Student: The target is a SnoaL-like protein from Lewinellaceae.

Target sequence: MPLPPATVRFFDRYAAYFTASDSLQVAAMYAFPASIFSATGQSVIMDRPAFLRDCELTFRKYDAVGVKRITHRLVGDSPINGVIRLVEMEWIFLDQAGERLTDFRTRYIVRDFNGHLIILGVVEVDETERLEQLLDTEA

Starting minibinder: MTREERRIYFQLAKAQLQLIGEEVDDNETIRAMVQEIAAQYADFPEVKEMLDEVAESENPKDMIDRVLARLDEEIARQ

A model of the two together, with the target as the first chain:
Amino acid sequence: MPLPPATVRFFDRYAAYFTASDSLQVAAMYAFPASIFSATGQSVIMDRPAFLRDCELTFRKYDAVGVKRITHRLVGDSPINGVIRLVEMEWIFLDQAGERLTDFRTRYIVRDFNGHLIILGVVEVDETERLEQLLDTEA
Amino acid sequence: MTREERRIYFQLAKAQLQLIGEEVDDNETIRAMVQEIAAQYADFPEVKEMLDEVAESENPKDMIDRVLARLDEEIARQ
């Protein structure tokens, strides 16, 4: 079943800003407070300057491990109720030669405003694990 | 709140409102989205009041441009 066009457009835009390291435009696609869920716990981002700083640190980390290009694939889009959707993305990190460095999954909890989306929260499926594996093989 | 933090809040509000204005044509959808965004700024009345003006307007789509100009003025002041 093809994914909803509105979901595709939103996340293509999100991925473009993310790939360009545009922290402000990435943040503009979120509602605050935003929740981040991972294997180690939960954080709630109330502090917008802190969100922008965390984005900058994340982009520096990607650069340090050799990421030169980022591609993405929307994996799924599941309605939770009449206004909340769960969207899963696969991120694929490539080096300068175009070879896959790593990939991982992220799930986004989004609110649907008549076909227009805002991100409420993020579930890190395996990003930290996959990045740690990449760093270990470079050491 | 520091001047740098105030600047970031104005910049983020501008980016959020600009995205809505670029992507959405339906005034009732704009109103609902701007109401959601305005709720995020309960701790920063200067921004919340501007966003509420958009949401309370008879024509939210047209009001966005005026509020974006005011946000630009506030950003420049910081």

Tutor: All structures and outcomes here are computed, and none is confirmed by experiment.

Student: What happens with Y41F in the binder's second helix and D65E in its fourth?

Tutor: Predicted affinity falls sharply. Binder Y41 originally rests against target R48, while binder D65 has no steady partner on the target. The variant cannot be placed reliably, and neither change can be blamed alone. The starting design remains the template.

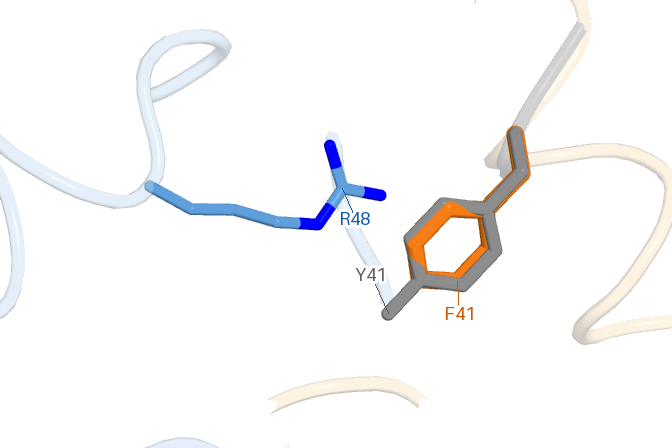
Y41F is overlaid on the template's pose, with the old side chain gray, the new one orange and target R48 blue. Only one of the repeated predictions is pictured each time, with dashes for its possible hydrogen bonds; some don't hold up in repeat predictions, and the text doesn't count them.

Student: And Q16V in the first helix, with Q40Y in the second?

Tutor: Predicted binding is much weaker, with no dependable pose. In the template, binder Q16 hydrogen-bonds to the backbone of target Y30, and binder Q40 to that of target F32. Removing both amides may cost these anchors, although the new shapes could also matter.

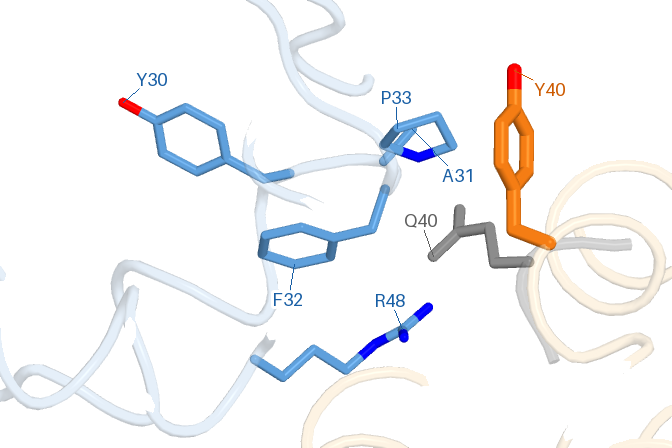
Q40Y is overlaid on the template's pose near target A31, F32 and R48.

Student: What about Q40S?

Tutor: Predicted affinity rises. Serine still touches target A31 and F32 and keeps the backbone hydrogen bond to target R48, but trades the bond to F32 for another to R48. Binder I8 also reaches R48, and binder E36 and I37 meet target I118, so the shorter side chain may let the helices settle closer. This becomes the template.

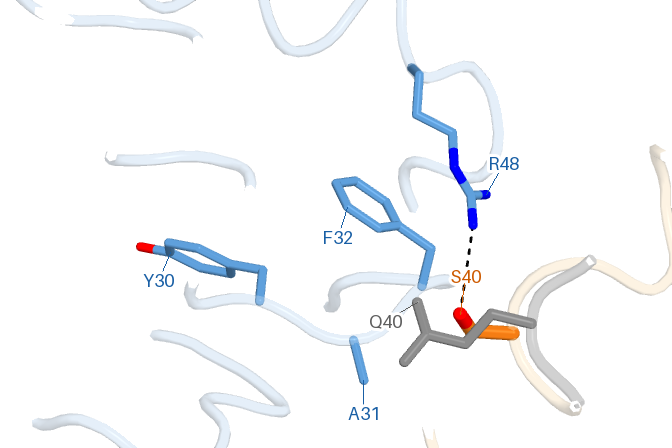
Q40S is shown with target A31, F32 and R48.

Student: How do E5A and Q18R, both in the first helix, fare?

Tutor: The pair is favored by the calculation and carried forward. Binder E5 lay against target P49, which alanine only grazes. Binder Q18 had no consistent contact, whereas the longer arginine hydrogen-bonds to target Q25. Either change could account for the gain.

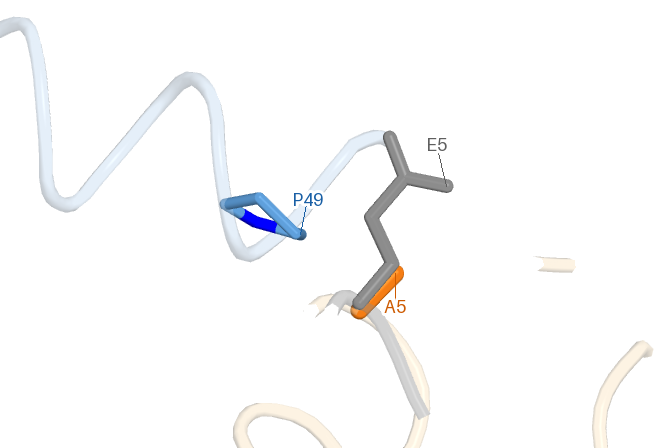
E5A is shown beside target P49.

Student: What does E23L do at the end of that helix?

Tutor: It greatly reduces predicted binding, leaving no reliable pose. Binder E23 forms a salt bridge with target R13. Leucine is uncharged, so losing that attraction is the likely cause.

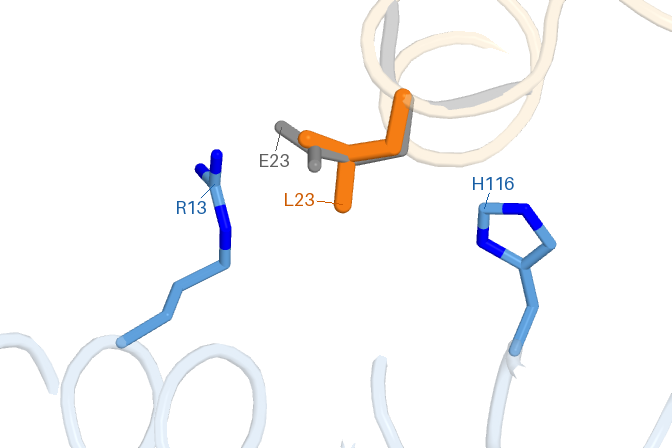
E23L is overlaid on the template's pose near target R13 and H116.

Student: And E36F, in the second helix?

Tutor: Predicted binding is stronger. The glutamate touched target F113 and I118; phenylalanine keeps both and adds target A31, R111 and L120. This largely nonpolar patch probably suits an aromatic ring better than a carboxylate, which is costly to shield from water. E36F joins the template.

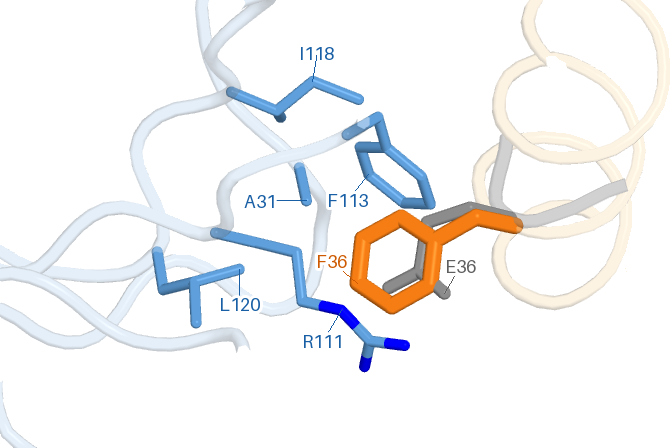
E36F is shown among target A31, R111, F113, I118 and L120.

Student: What follows from Q11A with R18Q, in the first helix?

Tutor: Predicted binding is essentially unchanged, so the template keeps Q11 and R18. Alanine touches target L24 as binder Q11 did, while restoring glutamine at 18 removes the hydrogen bond to target Q25. That bond appears dispensable, unless the two changes offset each other.

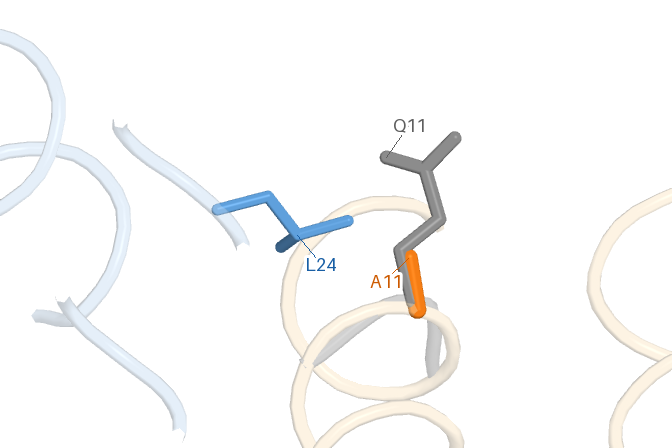
Q11A is shown beside target L24.

Student: How does Q16H compare?

Tutor: It is expected to be a far weaker binder. Glutamine lies against target A28 and bonds to the backbone of target Y30. Histidine bonds to the A28 backbone instead and adds contacts with target M29 and I118, while binder L12 loses target F32. The rigid ring may fit poorly despite its extra neighbors.

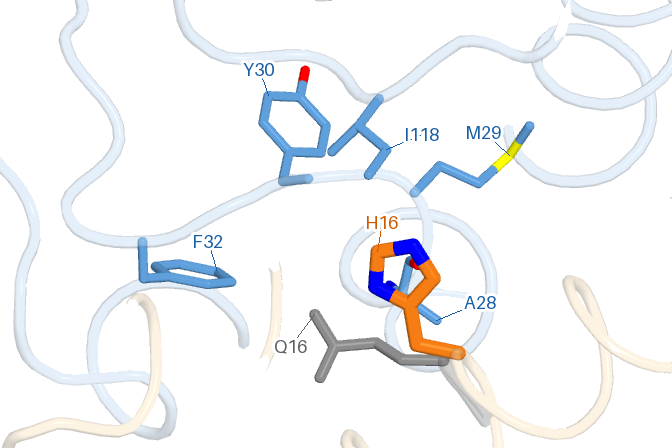
Q16H is shown with target A28, M29, Y30 and I118.

Student: What about Y41F on its own?

Tutor: Predicted affinity falls. Either ring sits against target R48, and the variant even gains interactions, including hydrogen bonds from binder Y9 and S40 to the target backbone at M46 and F32. The tyrosine hydroxyl seems useful, but the contacts do not show why.

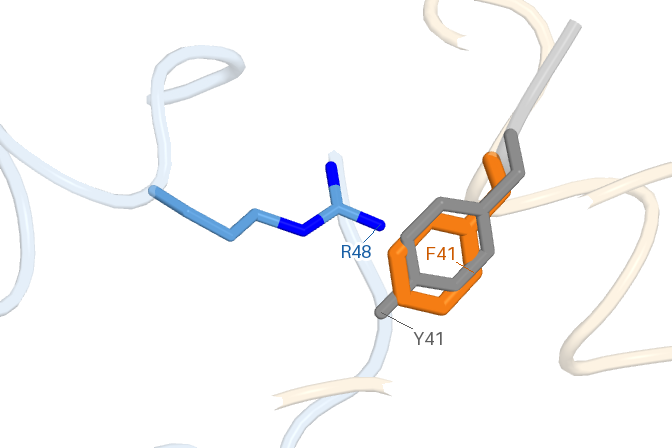
Y41F is shown beside target R48.

Student: Suppose L12N in the first helix comes with V24T in the following loop?

Tutor: The calculation strongly disfavors the pair. Binder L12 nestles among target L24, A27, A28, F32 and R48. Asparagine hydrogen-bonds to R48 and the L24 backbone but gives up A28 and F32, and binder S40 loses a bond to R48. Threonine touches target H116 just as valine did. A polar amide in a mostly greasy site is the likelier problem, though this variant does not isolate it.

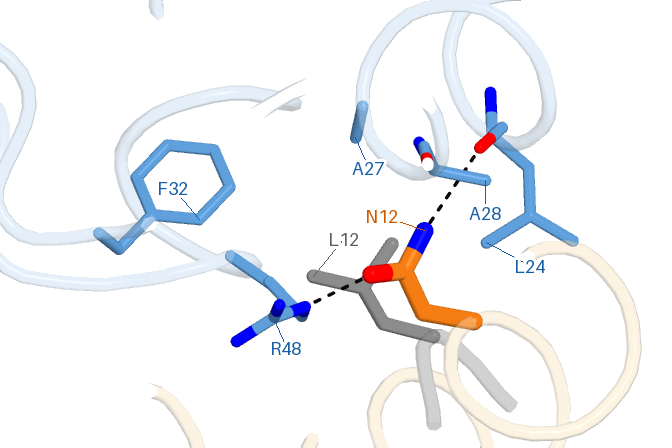
L12N is shown among target L24, A27, A28, F32 and R48.

Student: And Q16A together with S40Y?

Tutor: Predicted binding is much reduced. Alanine still touches target A28 but cannot make glutamine's bond to target Y30. Tyrosine spreads over target A31, F32 and P33, keeping the backbone bond to target R48 while losing serine's additional one. Binder T29 also loses its bond to target N114. Lost hydrogen bonds and added bulk could both contribute.

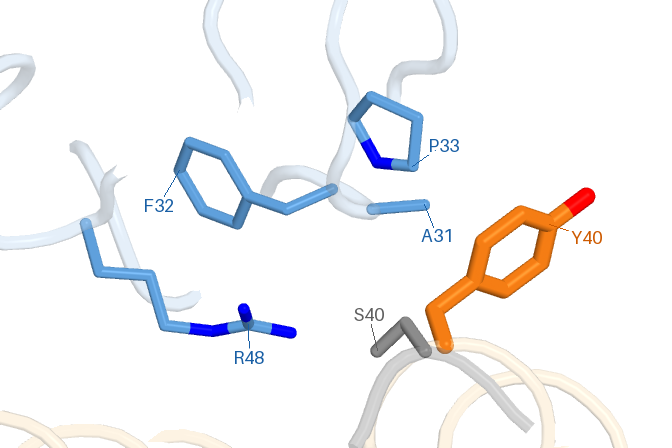
S40Y is shown with target A31, F32, P33 and R48.

Student: What does I8F do, early in the first helix?

Tutor: It weakens predicted binding. Isoleucine contacts target R48, P49 and L52, and phenylalanine adds target L24. However, binder F36 loses target I118, so the larger ring may shift the binder at the expense of packing elsewhere.

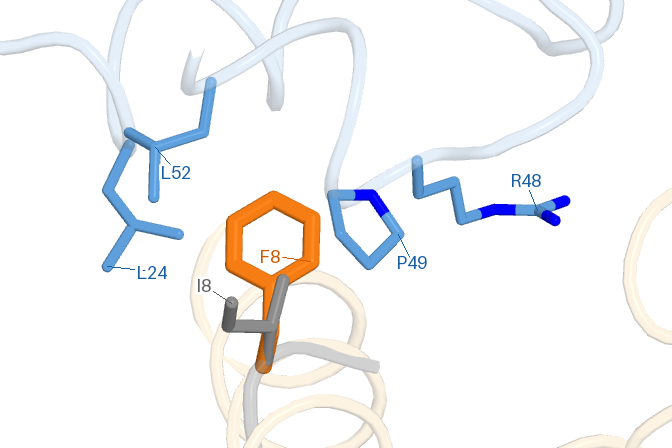
I8F is shown with target L24, R48, P49 and L52.

Student: And next door, Y9F?

Tutor: This variant is expected to be a weaker binder. Tyrosine leans on target R48 and P49, whereas phenylalanine retains only R48. The hydroxyl may help the side chain reach the proline or hold the ring in position.

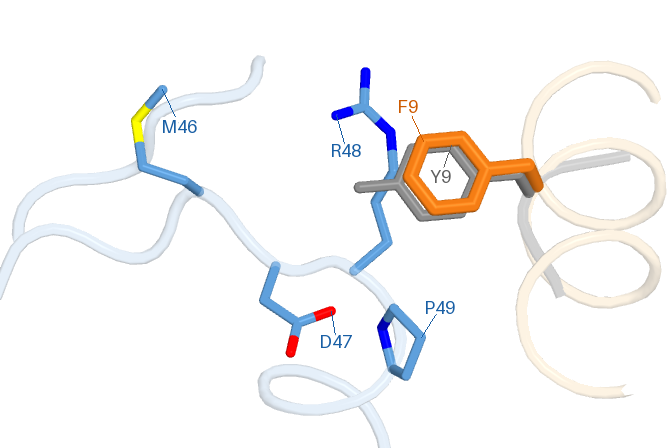
Y9F is shown near target R48 and P49.

Student: How about A15G in the first helix, combined with F36H?

Tutor: Predicted affinity drops steeply, and no trustworthy pose emerges. Binder A15 only brushes target L24, Q25 and A28, but glycine can destabilize a helix. Histidine is more polar than binder F36 and may suit the patch around target I118 and L120 less well. The two effects cannot be separated here.

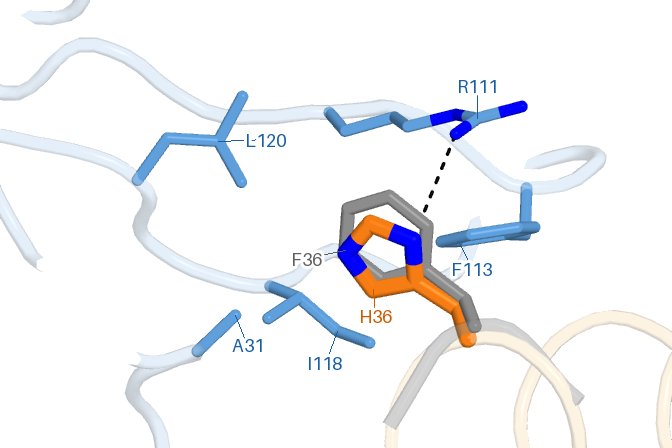
F36H is shown with target A31, R111, F113, I118 and L120.

Student: What happens with L19I, in the first helix?

Tutor: Predicted binding is far weaker. Leucine lies against target R13, which isoleucine scarcely reaches, and binder E23 loses its packing against that arginine too. Branching closer to the backbone probably gives the wrong shape for supporting R13, even at the same size.

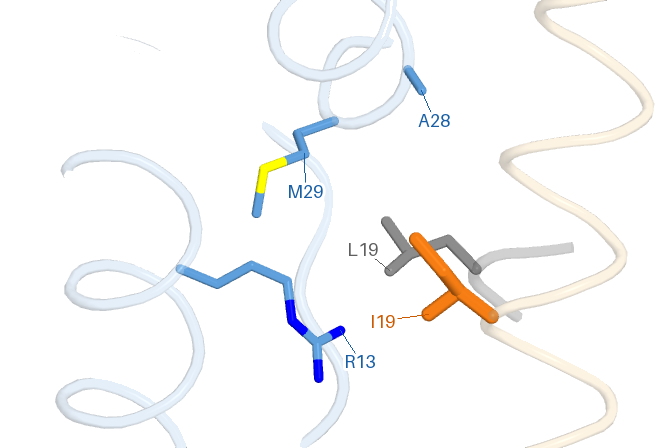
L19I is shown with target R13, A28 and M29.

Student: And L12V?

Tutor: Predicted affinity stays about level, and the template retains leucine. Valine keeps target A27, A28 and R48 but lets go of L24 and F32, while binder Q16 and S40 gain bonds to the target backbone. Set beside the asparagine variant, this suggests that nonpolar character matters more here than leucine's full reach.

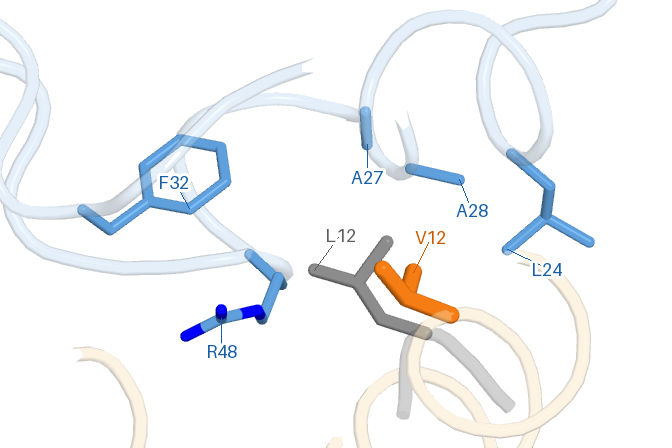
L12V is shown among target L24, A27, A28, F32 and R48.

Student: What does Y41W give?

Tutor: A large fall in predicted affinity. Tryptophan meets target R48 as tyrosine does, but binder I8 loses target R48, P49 and L52. The bigger ring plausibly pushes that part of the first helix away.

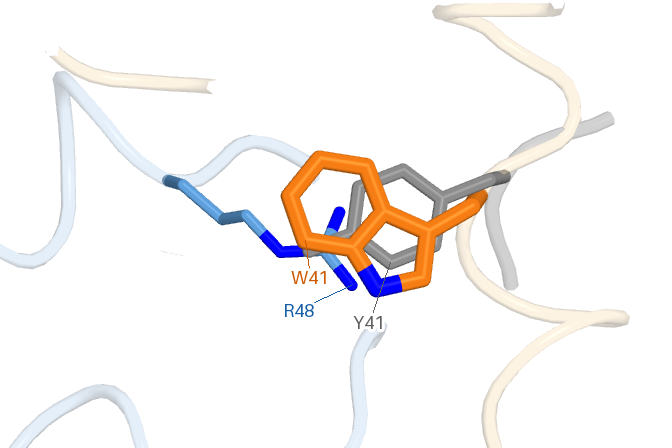
Y41W is shown beside target R48.

Student: How does Q16F fare?

Tutor: It is heavily disfavored by the calculation. Phenylalanine cannot supply glutamine's bond to target Y30 and makes only glancing contact with target A28. A new hydrogen bond between binder Y41 and target R48 does not compensate. As with histidine, a ring seems ill suited to this position.

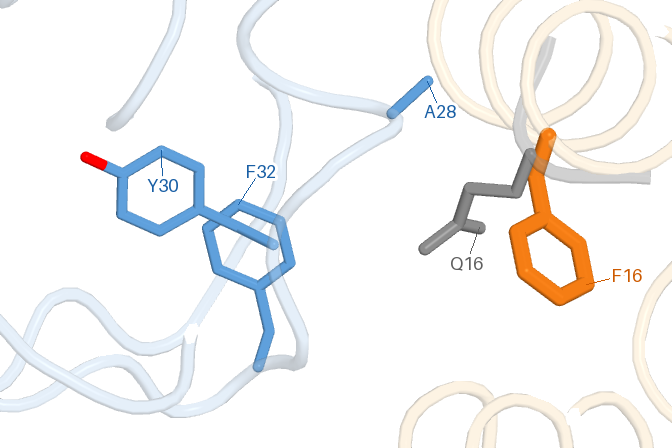
Q16F is shown with target A28, Y30 and F32.

Student: And Q16S?

Tutor: Predicted binding is about the same, so glutamine stays. Serine hydrogen-bonds to the target backbone at A28 in place of Y30. Histidine also bonds to A28 yet fares badly, which suggests that the site needs a polar group without a bulky ring.

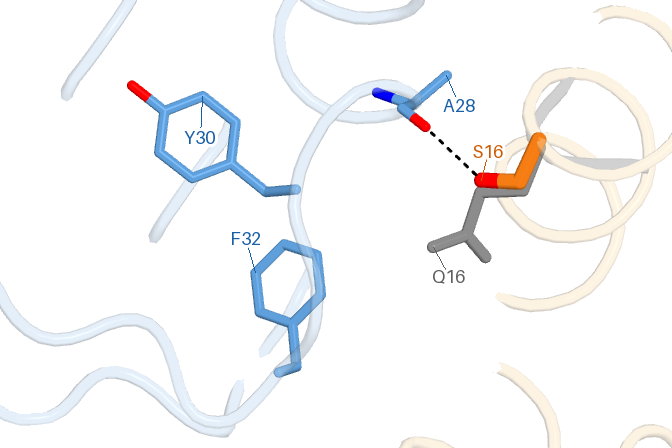
Q16S is shown with target A28, Y30 and F32.

Student: Which design is best overall?

Tutor: The template carrying E5A, Q18R, E36F and Q40S. Its predicted binding is far stronger than the starting design's, and its interface is modelled with confidence.

Final sequence: MTREARRIYFQLAKAQLRLIGEEVDDNETIRAMVQFIAASYADFPEVKEMLDEVAESENPKDMIDRVLARLDEEIARQ

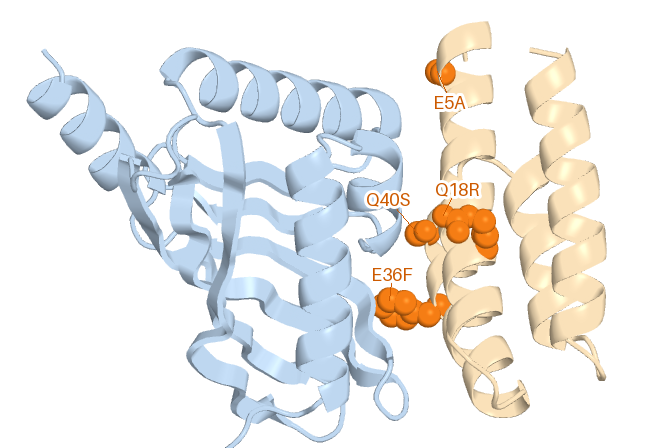
The whole complex is shown with the target pale blue, the binder pale orange and the side chains changed from the start as orange spheres.

Student: So what does this target want from a binder?

Tutor: The predictions favor two helices combining nonpolar packing with well-placed polar groups. On the second, they favor phenylalanine at 36 against the patch around target F113, I118 and L120, and a small serine at 40 bonding to target R48. Around that arginine, binder I8, Y9 and Y41 each outperform the replacements tried.

On the first helix, they also favor leucine or valine at 12, and glutamine or serine at 16 to bond with the target backbone. Target R13 is best served by leucine at 19 and a negatively charged glutamate at 23. Binder A5 and R18 help as a pair, but their separate value is unresolved.

The calculation argues against rings at 16, larger side chains at 8 or 41, removing the hydroxyls at 9 or 41, isoleucine at 19 and losing the charge at 23. Tyrosine at 40, asparagine at 12, glycine at 15 and histidine at 36 also look risky, though each appears only alongside another change.